An arginine sits at the end of a short beta strand in the target, a bacterial protein containing a DnaJ chaperone C-terminal domain. It offers a partner a positive charge, a long aliphatic stem and an accessible backbone. The binder is a nanobody, numbered sequentially along its chain rather than by an antibody scheme.

Target: MSTIQAEVQISVAQAVIGDKMELRVGDEKVTFEIPPGTQDGQQFVFRGKGKAHRRGRGDLLIITRVIIPSARRLSRRERELWEELKNLH

Starting nanobody: QVQLQESGGGLVQAGGSLRLSCVASGRTSGLKSMVWFRQAPGKERKFVAAINSGAKIYAESVKGRFTISRDNAKNTVHLQMNSLKPEDTAVYYCHSFDEDTKRPYWGKGTQVTVSS

Structure prediction before any mutation:
Amino acid sequence: MSTIQAEVQISVAQAVIGDKMELRVGDEKVTFEIPPGTQDGQQFVFRGKGKAHRRGRGDLLIITRVIIPSARRLSRRERELWEELKNLH
Amino acid sequence: QVQLQESGGGLVQAGGSLRLSCVASGRTSGLKSMVWFRQAPGKERKFVAAINSGAKIYAESVKGRFTISRDNAKNTVHLQMNSLKPEDTAVYYCHSFDEDTKRPYWGKGTQVTVSS
Repeated sequence: MSTIQAEVQISVAQAVIGDKMELRVGDEKVTFEIPPGTQDGQQFVFRGKGKAHRRGRGDLLIITRVIIPSARRLSRRERELWEELKNLH
Repeated sequence: QVQLQESGGGLVQAGGSLRLSCVASGRTSGLKSMVWFRQAPGKERKFVAAINSGAKIYAESVKGRFTISRDNAKNTVHLQMNSLKPEDTAVYYCHSFDEDTKRPYWGKGTQVTVSS
């Protein structure tokens, strides 16, 4: 049994709200639906999706990495939104 | 169109390291992912590693020993191969699928030989 392991970076917004993304694993595409509330380091197993080509077998293990944006690279609008979220509580 | 060229292969003793490069040239805007495959003599071509926008993907056999990275300024993808083993001996191919034209592209390959 062979397993393909993917480390997938997602934004804080994607982790909170959820999202869909496509990953190309060799010759195959896999749709990863990110559930709302996904945590950093959370693992998802996709049985039979670890095929890099038609004859490949195995599962796909996705490990999420939630990326905190760099403060110095925030636009003015992005910073305002983060401030609003901070102040809601 | 698109051309992919691998480099960095060679002969190395077990436990050693090599760094492969794949340079993409031509109209590369549709190349969202870059993939490394390898093919040992008499064997089928097998997936090694891939890099997408936010994802690095590895075959279990190379996880922890190989690292894929991308230099967007140079349209180059690297495969850092550490702790090499004789079973890593193969021709390593760079591959990409152009999402805009739906055409696959392959490099010509670079030989990696790991002696015991």

All structures and binding effects here are computed, not measured.

That arginine is Arg24, and in the starting model the binder's Asn52, Phe97 and Glu99 all meet it. Alongside, CDR2 and the adjoining framework run antiparallel to the target strand from Thr3 to Gln9, paired through backbone hydrogen bonds. Every mutation is made in the binder, on the current lead, which at first is the starting design.

Phe97 to Tyr, in CDR3, underperforms the starting design in silico. The phenylalanine lies against the target's Arg24, whereas the tyrosine variant cannot be placed reliably. The added hydroxyl may be awkward to accommodate there.

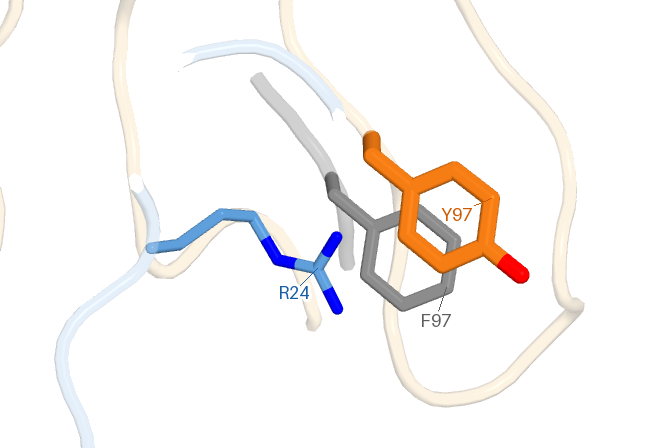
Phe97 to Tyr beside the target's Arg24, with the old side chain gray, the new one orange and target residues blue. Dashes in these pictures mark polar contacts in a single prediction; the text counts only contacts that most of the models share.

Gly54 to Gln with Ala55 to Glu, both in CDR2, underperforms by a wide margin in silico. Gly54 pairs with the backbone of the target's Gln9, and Ala55 rests on its Val8. With both enlarged, no dependable complex emerges. Crowding or charge could be responsible, and the pair does not separate them.

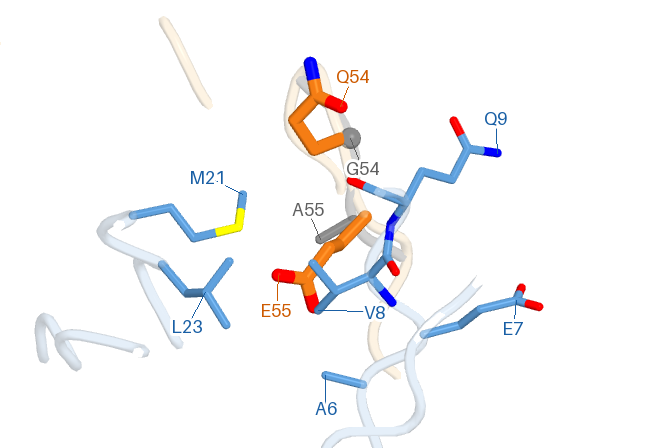
Gly54 to Gln and Ala55 to Glu, overlaid on the earlier pose near target Glu7, Val8 and Gln9.

Changing Ala50 to Leu in CDR2 gives a variant that underperforms in silico. The alanine only grazes the target's Arg24, and with leucine the binding mode becomes uncertain. A light contact need not mean there is room to grow.

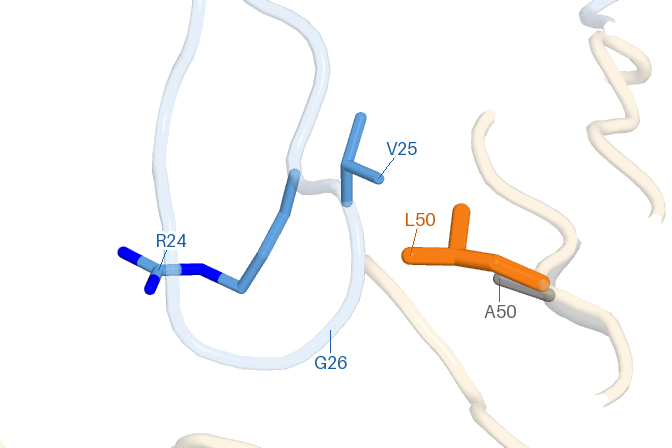
Ala50 to Leu, overlaid on the earlier pose by target Arg24, Val25 and Gly26.

Ile57 to Leu, also in CDR2, strongly outperforms the starting design in silico and becomes the current lead. Isoleucine touches the target's Ala6, while leucine also reaches Ile4 and Val25. The two are isomers, so the difference is shape: branching one carbon farther from the backbone seems to let leucine span a hydrophobic patch shared by two target strands.

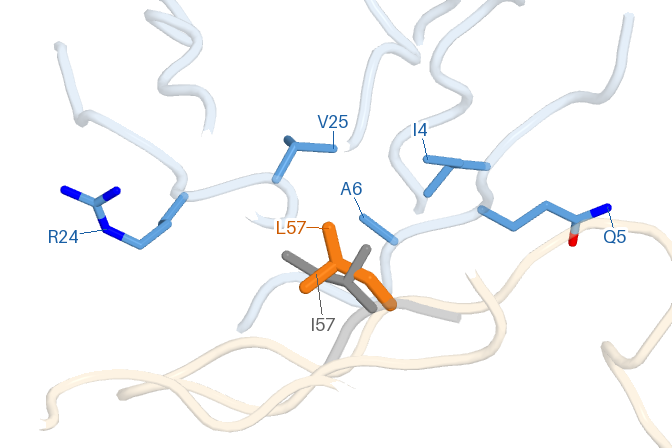
Ile57 to Leu among target Ile4, Ala6 and Val25.

Next door, Tyr58 to Ser performs about as well as the current lead in silico, and tyrosine stays. Both residues make the same backbone hydrogen bond with the target's Gln5. That bond needs no aromatic ring, which probably explains the tolerance.

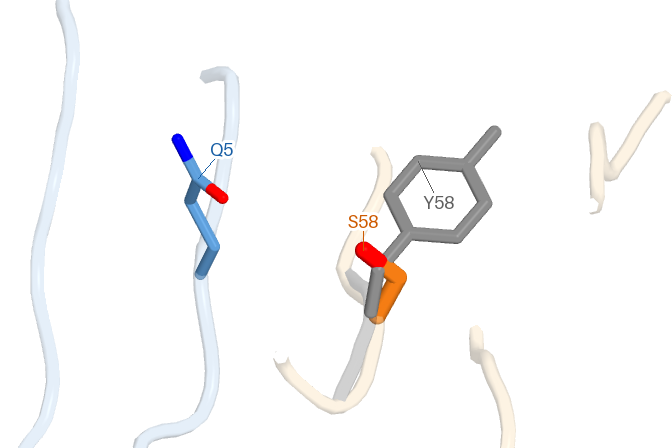
Tyr58 to Ser opposite target Gln5.

Ser33 to Ala in CDR1, combined with Ala55 to Asp, underperforms badly in silico. Ser33 brushes the target's Arg24 and Ala55 covers Val8, but the variant has no trustworthy placement. Aspartate against a hydrophobic residue is a plausible cause, although the lost serine hydroxyl may contribute.

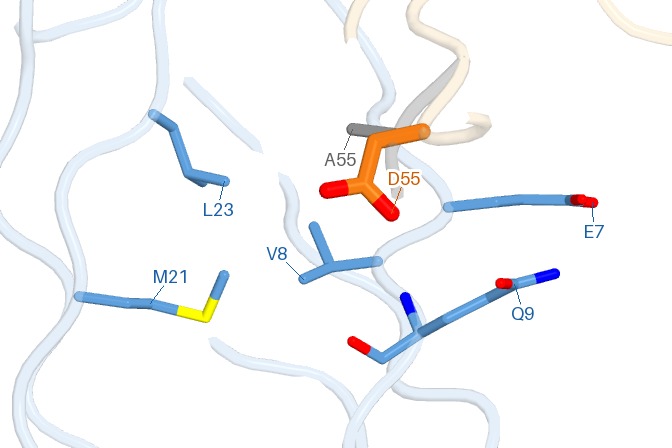
Ala55 to Asp, overlaid on the earlier pose near target Val8, Met21 and Leu23.

Made alone, Ala55 to Glu heavily underperforms the current lead in silico. The nanobody docks differently, and residue 55 leaves the target's Val8 for Phe32, Pro35, Thr38, Gln42 and Phe44. These contacts reflect a displaced binder. The original spot apparently cannot house a long, charged side chain, and that could be enough to account for the earlier Gln54 and Glu55 result.

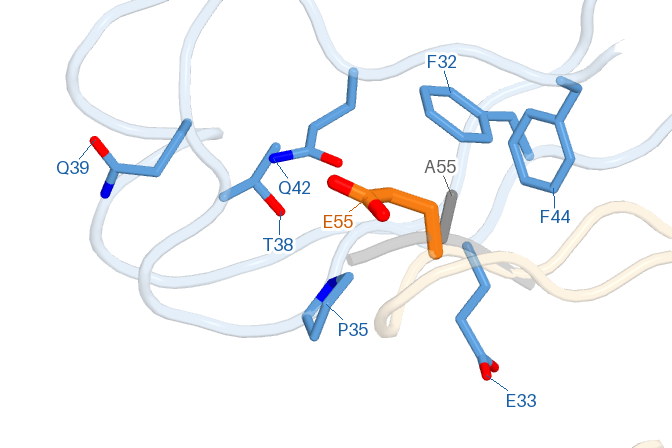
Ala55 to Glu, with the old binder overlaid on the new pose near target Phe32, Pro35, Thr38, Gln42 and Phe44.

With Leu57 to Phe, the design underperforms in silico. The ring keeps leucine's contacts with the target's Ile4, Ala6 and Val25 and adds Leu23. Touching more is not the same as fitting better, and a rigid, flat ring may suit this patch less well than a branched chain.

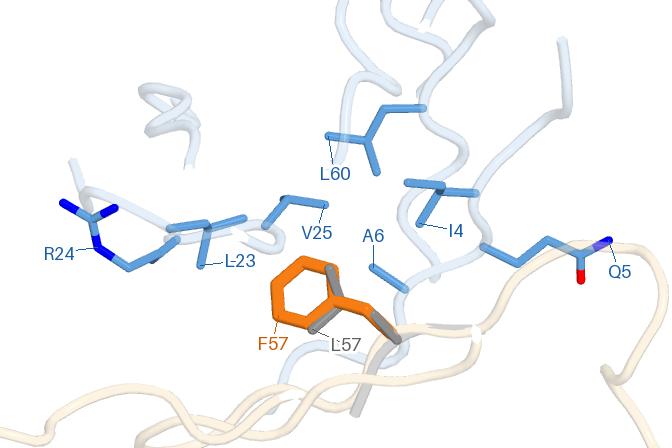
Leu57 to Phe among target Ile4, Ala6, Leu23 and Val25.

Ser33 to Trp falls far behind the current lead in silico. Serine sits in light contact with the target's Arg24, and the tryptophan variant yields no credible docking. The indole is probably too large for the space beside the arginine.

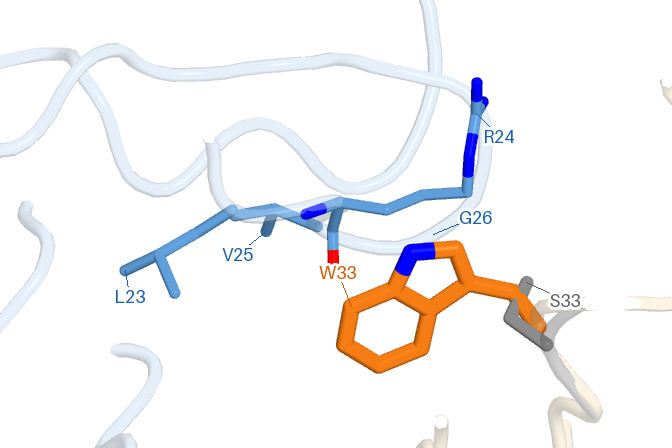
Ser33 to Trp, overlaid on the earlier pose by target Leu23 through Gly26.

Pairing Leu57 to Tyr with Ala59 to His also underperforms severely in silico. Leu57 fills the hydrophobic patch and Ala59 skims the target's Thr3 and Ile4; after the change, the arrangement is unresolved. Both mutations add bulk and polarity along the paired strand, so either could disturb it.

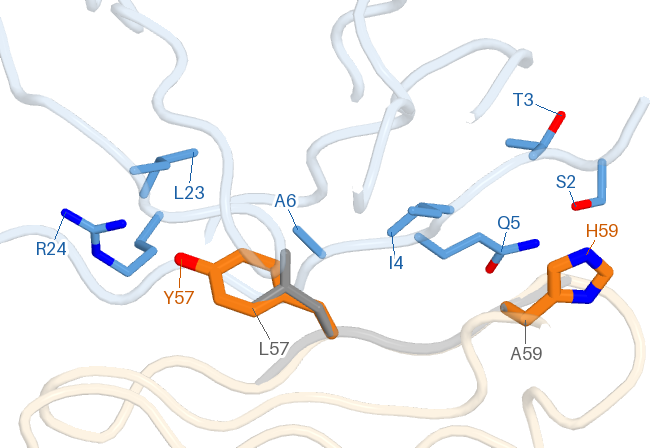
Leu57 to Tyr and Ala59 to His, overlaid on the earlier pose near target Thr3, Ile4 and Ala6.

A variant carrying Gly54 to Ser and Tyr58 to Pro greatly underperforms in silico. The original residues bond to the backbone of the target's Gln9 and Gln5, respectively, and the variant finds no reliable fit. Proline lacks an amide hydrogen and commonly disrupts strands, while serine cannot easily adopt every conformation open to glycine. Neither effect is isolated here.

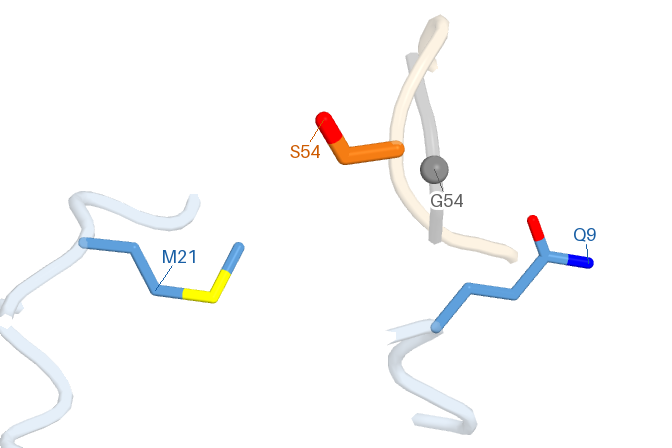
Gly54 to Ser, overlaid on the earlier pose near target Gln9 and Met21.

Leu57 to Trp underperforms by a large margin in silico. Leucine's contacts with the target's Ile4, Ala6 and Val25 give way to an ill-defined complex. Taken with phenylalanine, this suggests a size limit at the patch.

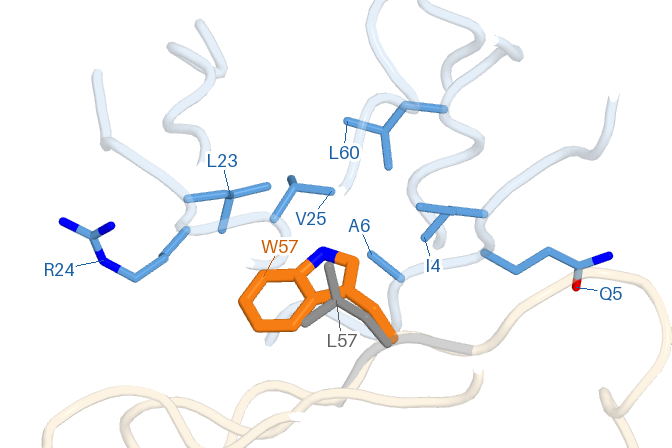
Leu57 to Trp, overlaid on the earlier pose near target Ile4, Ala6, Leu23 and Val25.

Ser33 to Asp together with Leu57 to Ser sharply underperforms in silico, and the binder's position is again in doubt. Aspartate might seem a natural neighbor for the target's Arg24, but serine at 57 is too short and polar to cover the patch as leucine does. The charge at 33 cannot be judged separately.

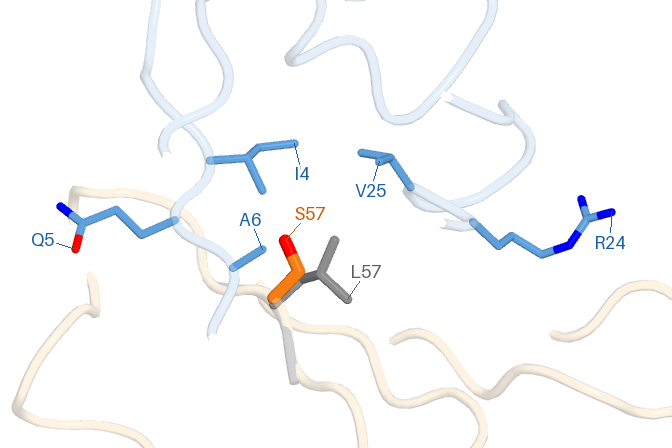
Leu57 to Ser, overlaid on the earlier pose near target Ile4, Ala6 and Val25.

Tyr58 to Lys roughly matches the current lead in silico and is not kept. The backbone bond to the target's Gln5 survives. Aromatic, small polar and positively charged residues all perform similarly here, as expected when the main chain does the work.

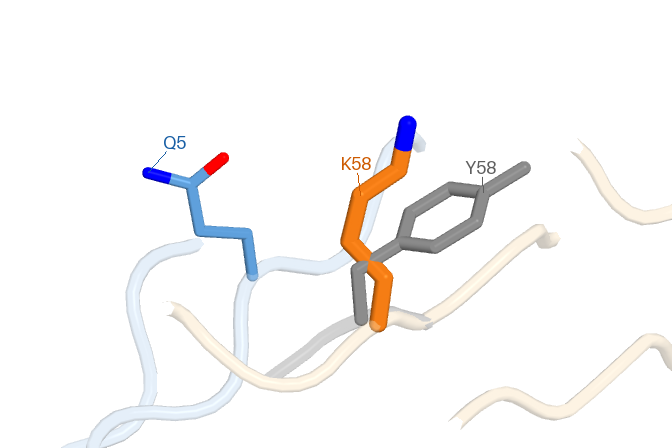
Tyr58 to Lys opposite target Gln5.

In CDR3, Glu99 to Ser leaves performance essentially unchanged in silico, so glutamate remains. The salt bridge to the target's Arg24 disappears, and serine finds no lasting partner. The bridge may be dispensable, but the binder also shifts pose, which blurs the comparison.

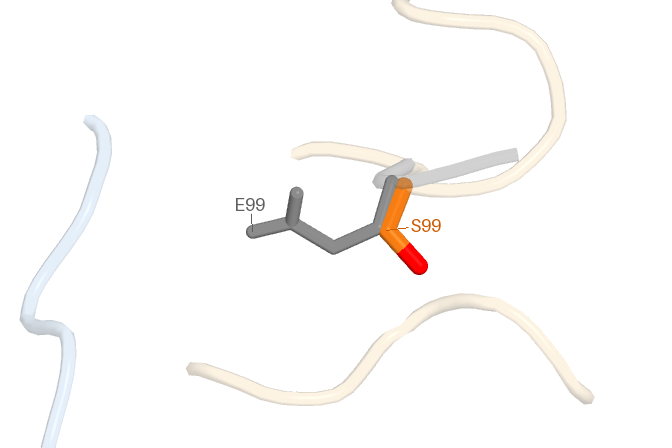
Glu99 to Ser, with the old binder overlaid on the new pose and no target residue near enough to draw.

Ser53 to Pro, in CDR2, outperforms the current lead in silico and replaces it, joining Leu57. Neither serine nor proline keeps any consistent contact with the target, so contacts do not explain the gain. Proline may stiffen the turn that leads into the pairing strand.

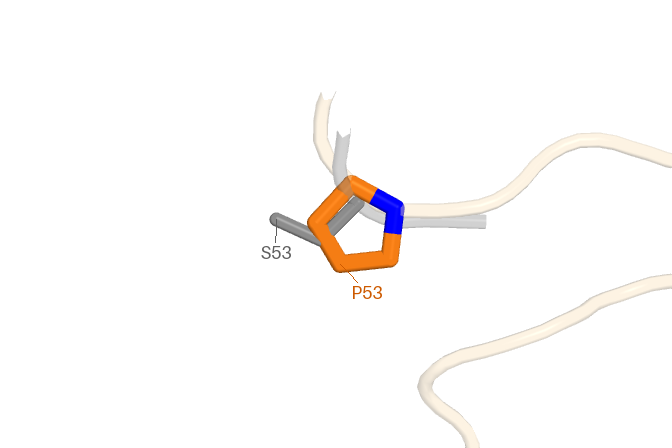
Ser53 to Pro, with no target residue near enough to draw.

Val35 to Tyr in CDR1, with Phe97 to Leu, drastically underperforms in silico. Valine just reaches the target's Gly26, while tyrosine hydrogen-bonds to the Arg24 backbone. However, Leu97 has only a glancing contact with the arginine that phenylalanine lay against. The binder's Ser33 loses its packing with Arg24, as does Phe47 with Gly26. Its Lys63 gains contact with the target's Glu7, but Lys102 brings a like charge near Arg24. The gains appear not to repay this rearrangement.

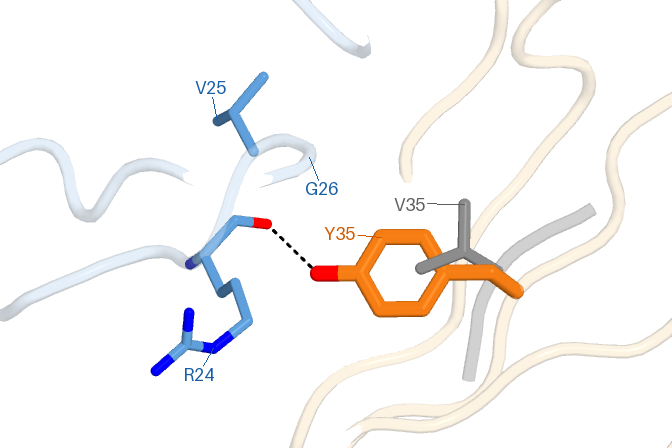
Val35 to Tyr beside target Arg24, Val25 and Gly26.

Asn52 to Gln in CDR2, with Glu99 to Asp, outperforms the current lead in silico, and both are kept. Glutamine preserves the hydrogen bond to the target's Arg24 backbone and leans on that arginine, where asparagine leaned on Leu23. The shorter aspartate retains the salt bridge. Together they may fit Arg24 more closely, though neither can be credited alone.

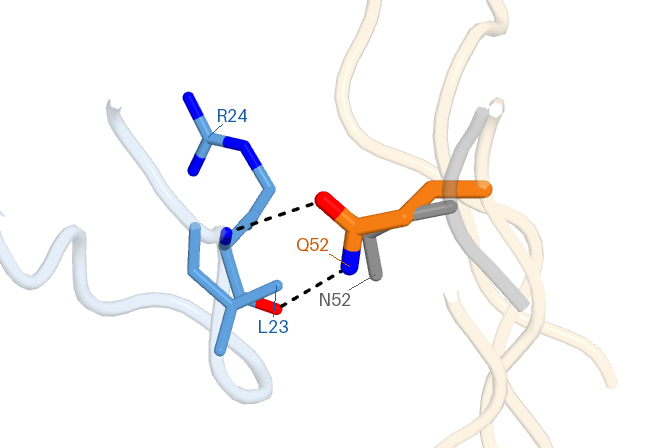
Asn52 to Gln beside target Leu23 and Arg24.

This last variant is the best overall, carrying Gln52, Pro53, Leu57 and Asp99. It far outperforms the starting design in silico, and its interface is predicted with confidence.

Final nanobody: QVQLQESGGGLVQAGGSLRLSCVASGRTSGLKSMVWFRQAPGKERKFVAAIQPGAKLYAESVKGRFTISRDNAKNTVHLQMNSLKPEDTAVYYCHSFDDDTKRPYWGKGTQVTVSS

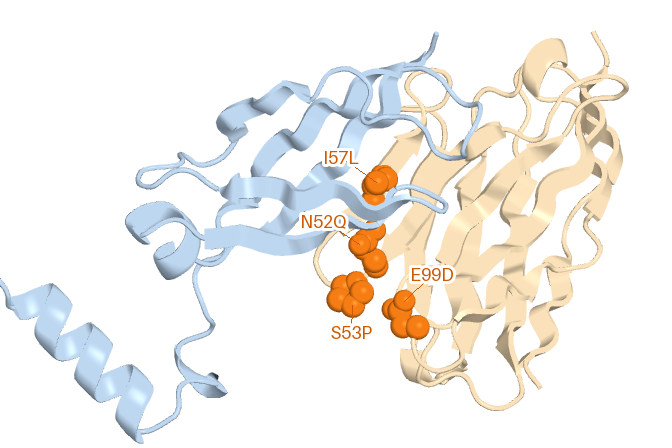
The final complex, with the target pale blue, the binder pale orange and the side chains that differ from the start as orange spheres.

For this target, the predictions favor a binder that extends the sheet, pairing the backbone of its residues 54, 56, 58 and 60 with the target's Gln9, Glu7, Gln5 and Thr3. Along that strand they prefer leucine at 57 for the Ile4, Ala6 and Val25 patch, and a small nonpolar residue at 55 against Val8. Position 58 accepts varied side chains, and proline is favored at 53, just ahead of the paired stretch.

Around the target's Arg24, the preferred binder has a small residue at 33, phenylalanine at 97, and glutamine at 52 together with aspartate at 99, though the salt bridge may not be essential. Its Phe47 covers the target's Ile4 and Ala52, its His95 bonds to Asp27, and its Lys63 engages Gln5 and Glu7, but these positions are untested by mutation. The predictions argue against acidic residues at 55, aromatic rings at 57, added bulk at 33 or 50 and tyrosine at 97. They also suggest caution in replacing Gly54 or putting proline within the paired strand, changes seen only in combination with others.